Client: The target is the DUF4325 domain-containing protein from Candidatus Nealsonbacteria bacterium: MTIIIRKLDNTENEYLAYTKSLCGKSTYFLYFEDNIWGAVTLHKFIEMLENFFEQDKAKVIIGDKSLTVKNKMVLDLIKKDQDEC

The starting nanobody, numbered sequentially, is: QVQLVETGGGLVQAGGSLRLSCAASGNIFNIINMGWYRQAPGKQRELVAAIFEDGYLNYADSVQGRFTISRDNAKNAVYLQMNSLTPEDTAVYFCNAIQLLGVRTLSHANYWGQGTQVTVSS

Computed backbone of the complex, before any changes:
Amino acid sequence: MTIIIRKLDNTENEYLAYTKSLCGKSTYFLYFEDNIWGAVTLHKFIEMLENFFEQDKAKVIIGDKSLTVKNKMVLDLIKKDQDEC
Amino acid sequence: QVQLVETGGGLVQAGGSLRLSCAASGNIFNIINMGWYRQAPGKQRELVAAIFEDGYLNYADSVQGRFTISRDNAKNAVYLQMNSLTPEDTAVYFCNAIQLLGVRTLSHANYWGQGTQVTVSS
Repeated sequence: MTIIIRKLDNTENEYLAYTKSLCGKSTYFLYFEDNIWGAVTLHKFIEMLENFFEQDKAKVIIGDKSLTVKNKMVLDLIKKDQDEC
Repeated sequence: QVQLVETGGGLVQAGGSLRLSCAASGNIFNIINMGWYRQAPGKQRELVAAIFEDGYLNYADSVQGRFTISRDNAKNAVYLQMNSLTPEDTAVYFCNAIQLLGVRTLSHANYWGQGTQVTVSS
């Protein structure tokens, strides 16, 4: 499962993503900036995520659905997904 | 080390189609994202399409509905089917891959092909 995270007002066209491996146990972190996807460490991802949220909220996209969530909710999902494959 | 080789570029008339191929070789384990990017003269390199390890697809708005990215895991290849081409699609197209090198260290490598020219004439 790939989860895309964007700002509520995404004028900079920036995204964060995290994805699970094929076995679904390991989570990998990605960042979209300047029209390019790149990988980042978990530590860097958390730093970016904290600076990414406006009023403690961001938009989360899963497949073709989107919803507005709080920063804590995303962090809790990341903690649950820190299993190794 | 991973090597990426793009093929399928060329000259095509507006409204036509092309299919690009990118073959990965070498130590091709833990590729977590592959994609196509393009760069026109005087412009920044931009995403065209990407495919994540789990099959999630990400397209630039300018190509949505016209281009399709796909993957053949048996051949370690990704493809870009480009339909309804216009002169604005003229660019060098680059294949990209992101590889996770270490689970504990979270180190990664980013690989680029040398690019293939796509030219769309009016």

Consultant: Every structure and effect on binding here is computed by a model, not measured.

Client: What comes of changing the binder's F to L at position 52, D to N at 54 and H to R at 108?

Consultant: The first two sit in CDR2 and the third in CDR3, with unknown partners because the model cannot place the starting design reliably. The result is a predicted loss. This variant has no dependable placement either, so contacts cannot explain it.

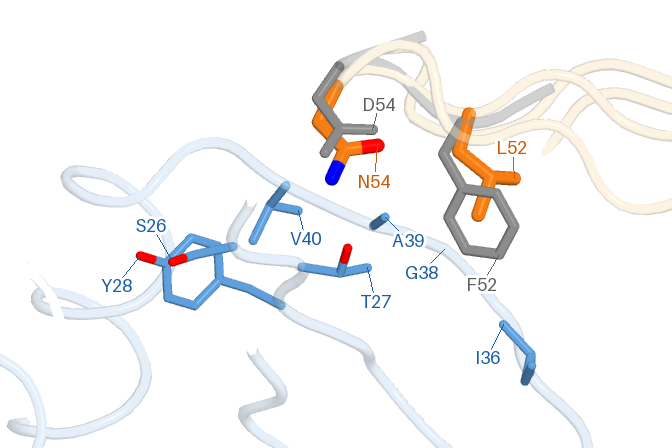
F to L at 52 and D to N at 54 near target Y28, I36 and A39, with old side chains gray, new ones orange and target residues blue. These views use one predicted model apiece and draw its polar contacts as dashes; some don't hold up in repeat predictions, and the text doesn't count them.

Client: And D to N at 54, Y to F at 56 in CDR2, and H to R at 108?

Consultant: This variant is less likely to bind, by the model. Its placement is also uncertain, and the starting design remains the parent sequence.

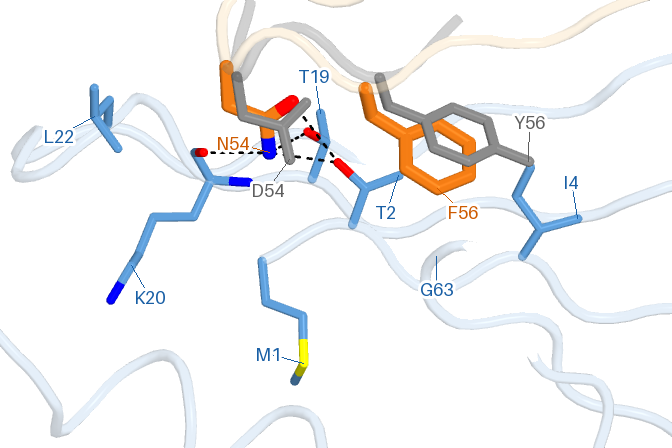
D to N at 54 and Y to F at 56 near target T2, I4 and K20.

Client: What about I to R at 98 and N to Y at 110, both in CDR3?

Consultant: They bring a predicted loss, again without a trustworthy structure to suggest why.

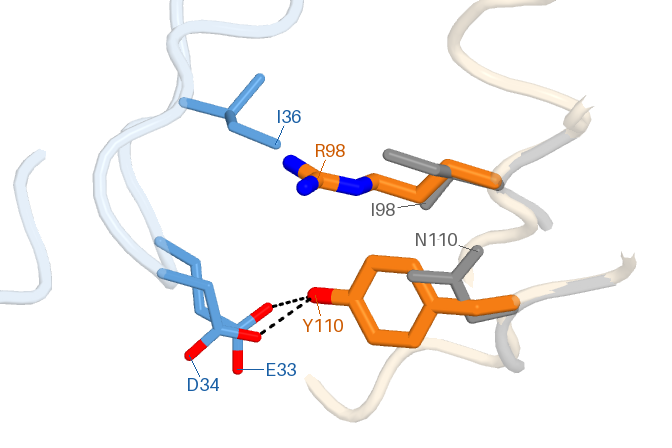
I to R at 98 and N to Y at 110 near target E33, D34 and I36.

Client: How about I to V at 32, in CDR1, with D to N at 54?

Consultant: That is a predicted gain, and it becomes the parent sequence. The binder now settles into place, with V32 against target Y28 and N54 hydrogen bonding to target T2 and the backbone of K20. A smaller side chain may fit better beside the ring, and an amide can donate hydrogen bonds where aspartate cannot, but neither replacement is tested alone.

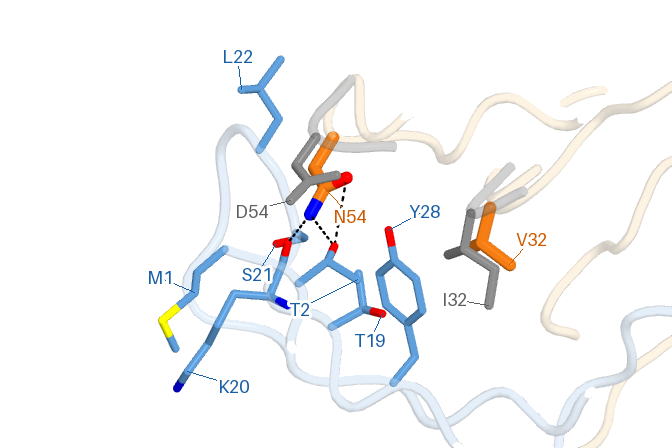
D to N at 54 and I to V at 32 near target T2, K20 and Y28.

Client: What of V to I at 32, H to R at 108 and N to D at 110?

Consultant: V32 meets target Y28, H108 rests on target A39 and hydrogen bonds to its backbone, and N110 grazes target W37. The predicted loss is large, and the binder loses its defined placement. New charges may suit this largely nonpolar patch poorly.

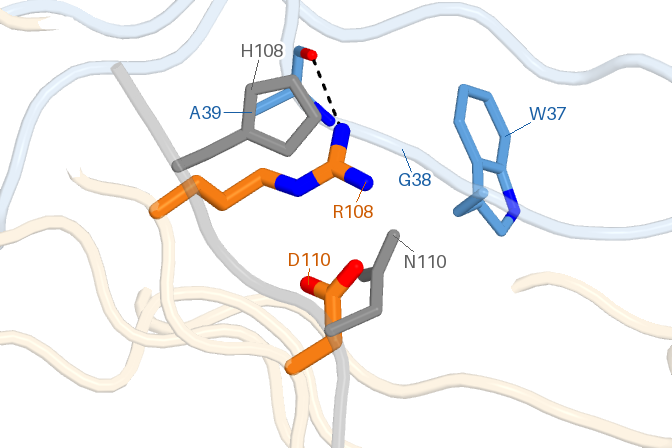
H to R at 108 and N to D at 110 near target W37, G38 and A39.

Client: Suppose CDR2 takes F to L at 52, N to M at 54 and N to F at 58?

Consultant: F52 lies against target T2, A17, L30 and W37, N54 bonds to target T2 and K20, and N58 touches and hydrogen bonds to target W37. By the model, binding is far less likely. No reliable complex emerges, perhaps because a central ring and both amides go together.

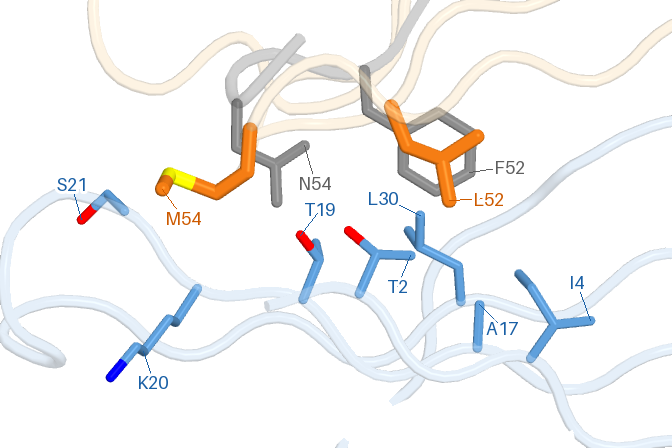
N to M at 54 and F to L at 52 near target T2, K20 and L30.

Client: And F to V at 52 with Y to H at 56?

Consultant: F52 covers the patch around target L30 and W37, while Y56 leans on target T2 and I4. This is a large predicted loss, with no settled pose. Valine probably reaches too little of the patch, and histidine offers less nonpolar surface than tyrosine.

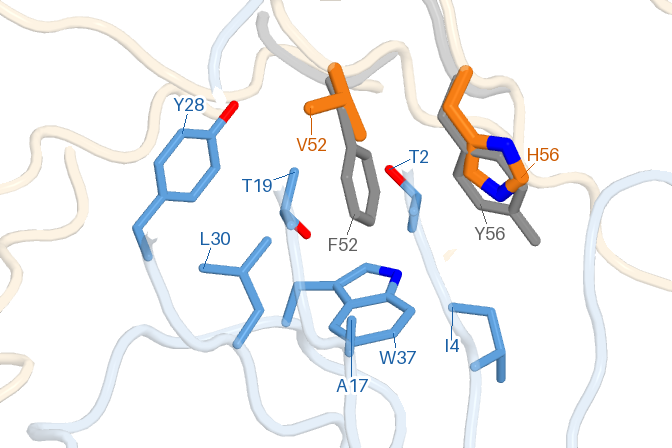
F to V at 52 and Y to H at 56 near target T2, I4, L30 and W37.

Client: What about F to L at 52 with Y to V at 56?

Consultant: Replacing those same rings gives a predicted loss. L52 touches target T19 and L30, V56 has no lasting partner, and binder E53 leaves target S21 and L22. Binder L57 picks up target I4 and W37, and binder L106 meets target T41, apparently too little to make up for the aromatic packing.

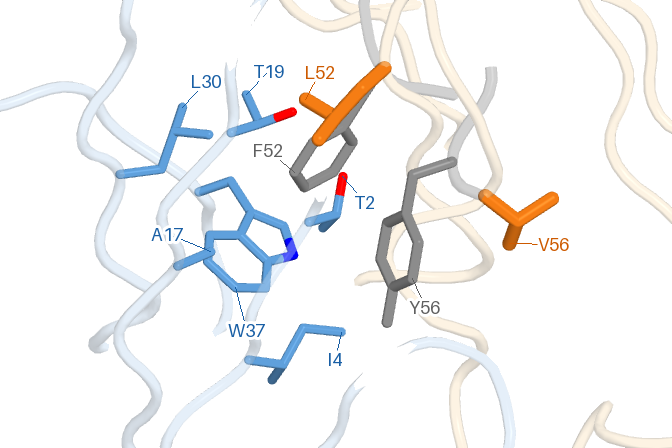
F to L at 52 and Y to V at 56 near target I4, T19 and L30.

Client: How do Y to L at 56, L to D at 100 and H to N at 108 fare?

Consultant: Y56 contacts target T2 and I4, L100 in CDR3 contacts target Y28, and H108 holds target A39. The model finds this variant far less likely to bind and cannot place it firmly. Disturbing separate packing sites at once may be the cause.

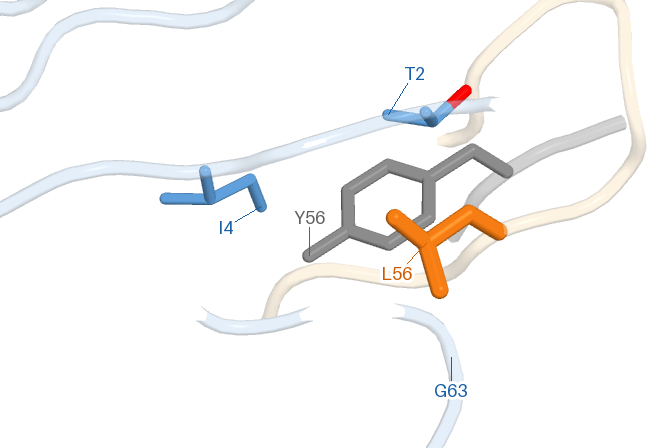
Y to L at 56 near target T2, I4 and G63.

Client: And Y to W at 56 with L to I at 106?

Consultant: Y56 sits on target T2 and I4, and L106 in CDR3 only brushes target T41. A predicted loss follows. W56 reaches target I4, Y15, W37 and I61, and I106 meets target T41, but the pose shifts, parting binder L47 from target W37 and binder F52 from target L30. The bigger ring seems to win contacts at its neighbours' expense.

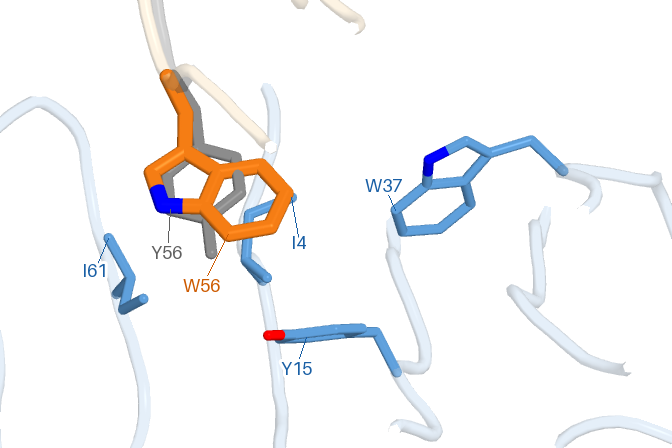
Y to W at 56 near target I4, Y15, W37 and I61.

Client: What if Y to W at 56 comes with H to L at 108?

Consultant: Y56 has the same partners, and H108 bonds to the backbone of target A39. Here the predicted loss is large, leaving no clear pose. Leucine's side chain cannot make that bond, which may compound any strain from tryptophan.

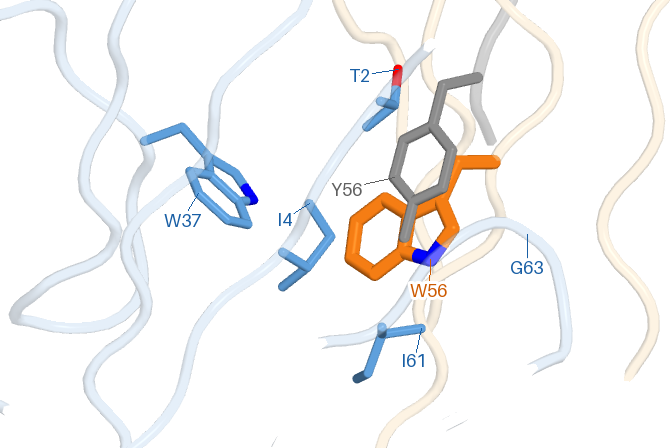
Y to W at 56 near target T2, I4 and W37.

Client: What about A to M at 50 and E to R at 53, in CDR2?

Consultant: A50 just reaches target W37, while E53 lies along target S21 and L22, bonding to the latter's backbone. Binding becomes far less likely, by the model, and the placement is unresolved. Methionine may crowd the tryptophan, or the charge reversal may unsettle the loop.

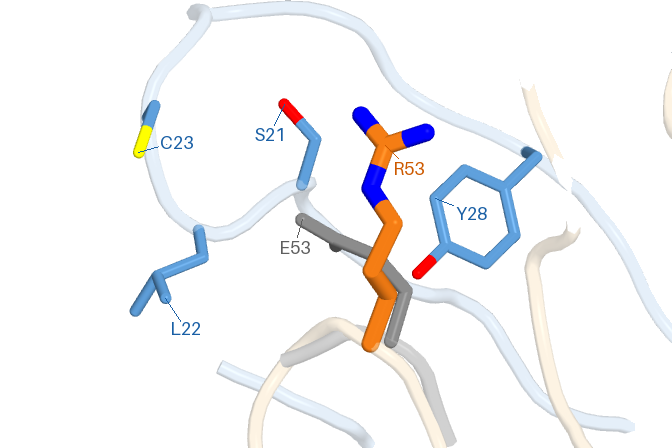
E to R at 53 near target S21, L22 and Y28.

Client: And N to D at 33 with I to T at 98?

Consultant: N33, in CDR1, lightly touches target L30 and W37, and I98 packs against target W37 and G38. The pair gives a large predicted loss and no convincing complex. Added charge and polarity beside this hydrophobic patch are plausibly costly.

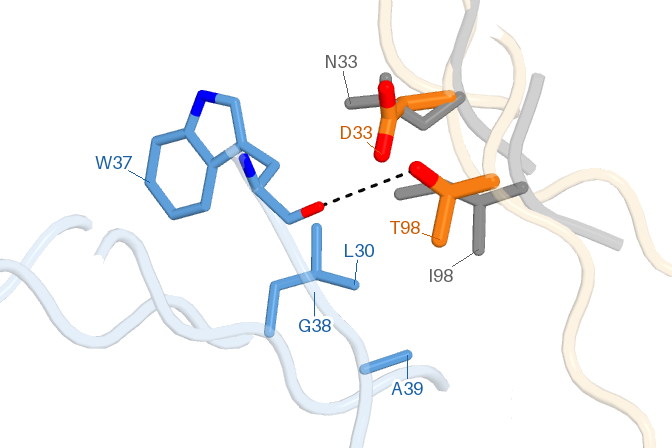
I to T at 98 and N to D at 33 near target L30, W37 and G38.

Client: What of E to P at 53, N to R at 58 and L to T at 100?

Consultant: E53 contacts target S21 and L22, N58 bonds to target W37, and L100 touches target Y28. This variant is more likely to bind, by the model, and becomes the parent sequence. P53 rests on target T19 and Y28, R58 on target I4, and T100 still on target Y28. Binder V32, F52 and Y56 add target L30, I4 and G63 respectively, though N54 loses its bond to target K20. Closer packing across the target's strands may explain the gain.

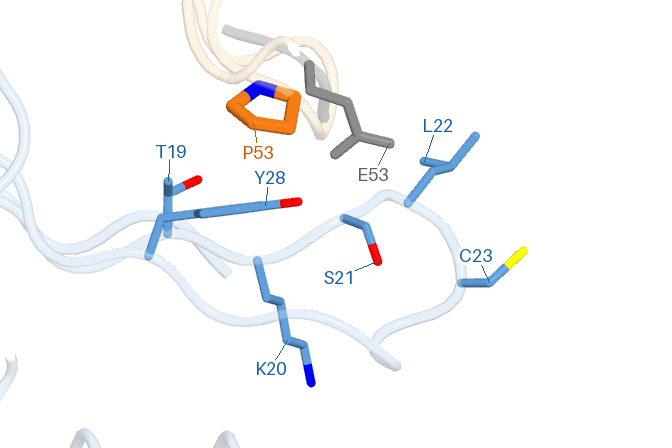
E to P at 53 near target T19, S21, L22 and Y28.

Client: How about L to I at 57 in CDR2 and S to D at 107 in CDR3?

Consultant: Neither old residue touches the target consistently. The outcome is a predicted gain, so both replacements join the parent sequence. The new residues also lack steady partners, and binder R45 loses a backbone hydrogen bond to target N35, so the contacts do not explain it.

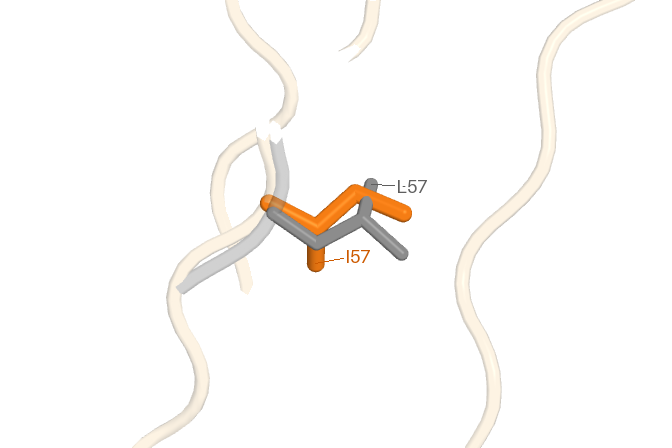
L to I at 57, with no target residue close enough to draw.

Client: And V to I at 32 with H to R at 108?

Consultant: V32 now touches target Y28 and L30, and H108 still touches and bonds to target A39. The model gives a large predicted loss. I32 keeps only target Y28, R108 finds no stable partner, and binder F52 loses target L30. Binder R45 regains target N35 and binder R104 meets target T41, but these probably matter less than the central contacts lost.

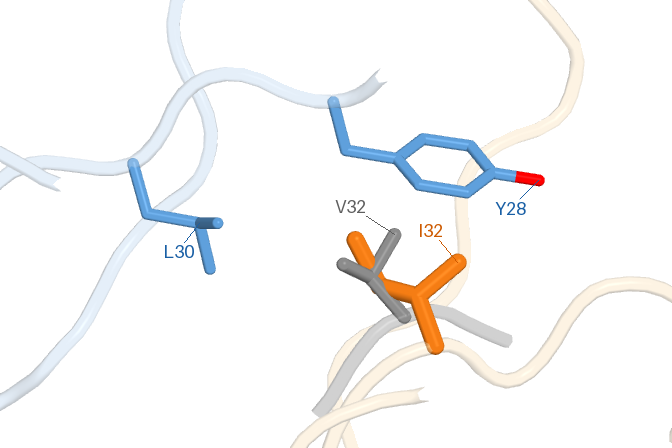
V to I at 32 near target Y28 and L30.

Client: What happens with L to P at 101, R to Y at 104 and L to P at 106?

Consultant: Of these CDR3 residues, only L106 has a steady partner, target T41. The variant is a predicted gain and becomes the parent sequence. None of the new residues holds the target, but binder I98 adds target A39, and binder N110 hydrogen bonds to the backbone of target W37. The prolines may restrain the loop in a useful shape.

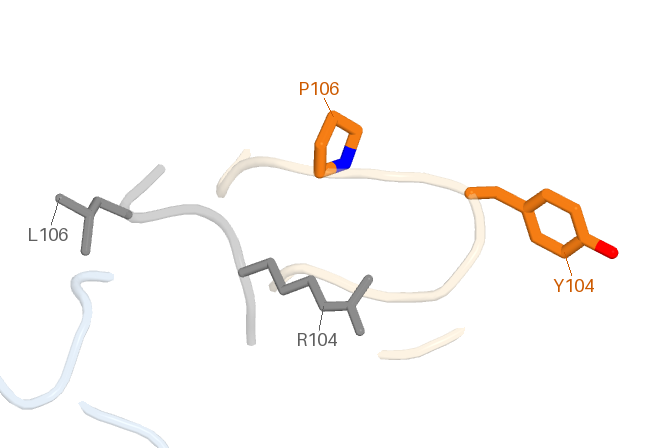
L to P at 106 and R to Y at 104, with no target residue close enough to draw.

Client: What about F to L at 52, Y to N at 56 and T to A at 100?

Consultant: F52 spans target T2, I4, T19, L30 and W37, Y56 meets target T2, I4 and G63, and T100 meets target Y28. The variant is far less likely to bind, by the model, and has no secure placement. The smaller side chains presumably leave too much surface uncovered.

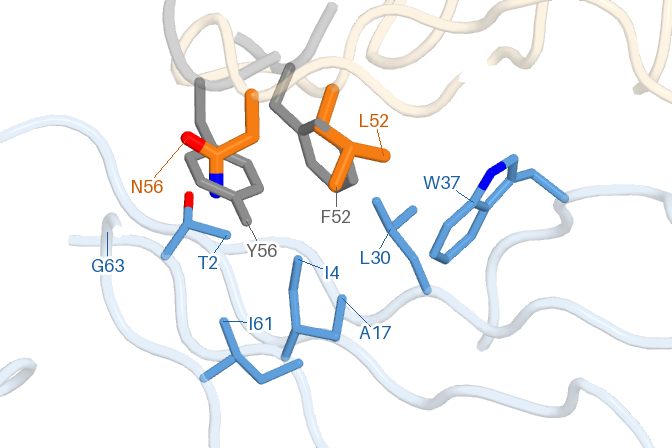
F to L at 52 and Y to N at 56 near target T2, I4, L30 and W37.

Client: And V to L at 32, R to M at 58 and I to Y at 98?

Consultant: V32 fits against target Y28 and L30, R58 against target I4, and I98 against target W37, G38 and A39. A large predicted loss results, with the pose undefined. Extra bulk at 32 and 98 may not fit.

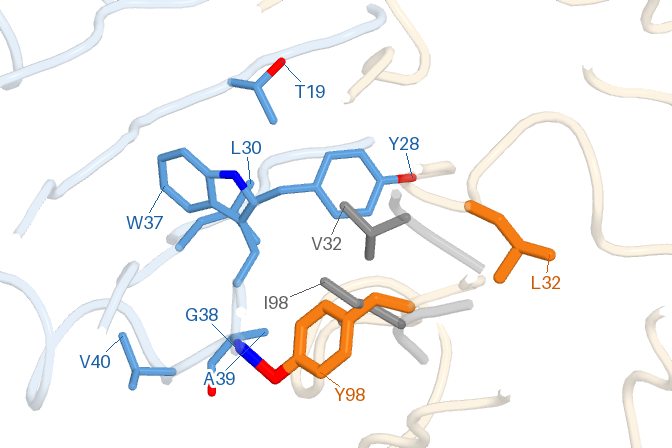
I to Y at 98 and V to L at 32 near target Y28, L30, W37 and G38.

Client: Which design is best overall?

Consultant: The parent sequence with prolines at 101 and 106 has a confidently modelled interface and is far more likely to bind than the start, by the model: QVQLVETGGGLVQAGGSLRLSCAASGNIFNIVNMGWYRQAPGKQRELVAAIFPNGYIRYADSVQGRFTISRDNAKNAVYLQMNSLTPEDTAVYFCNAIQTPGVYTPDHANYWGQGTQVTVSS

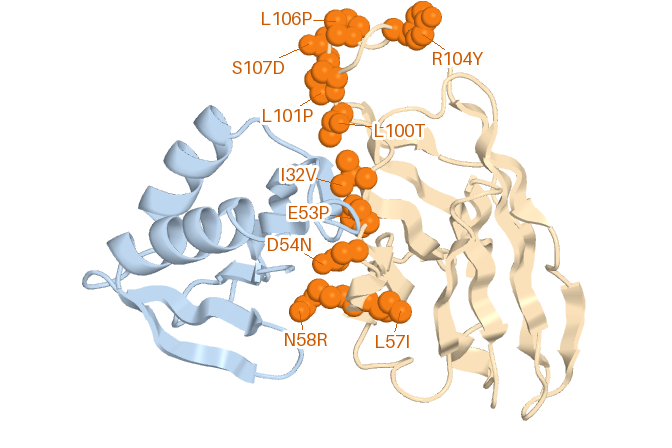
The final complex, with the target pale blue, the binder pale orange and side chains that differ from the start as orange spheres.

Client: So what does this target want from a binder?

Consultant: The predictions favor covering its hydrophobic strand surface around I4, Y28, L30 and W37. On the binder, that means aromatic F52 and Y56, compact V32, P53 and T100 around target Y28, nonpolar I98 beside target W37 to A39, and R58 reaching target I4. Framework Y37, L47 and W112 cover target F32, I36 and W37 between them, while H108 rests on target A39 and V40. Neutral amides at binder 54 and 110 supply hydrogen bonds to target T2 and the W37 backbone.

The predictions disfavor variants that shrink binder F52, replace Y56 or H108, enlarge V32, or put polar or bulky residues at 98. Since replacements always come in groups, each of these preferences is an inference.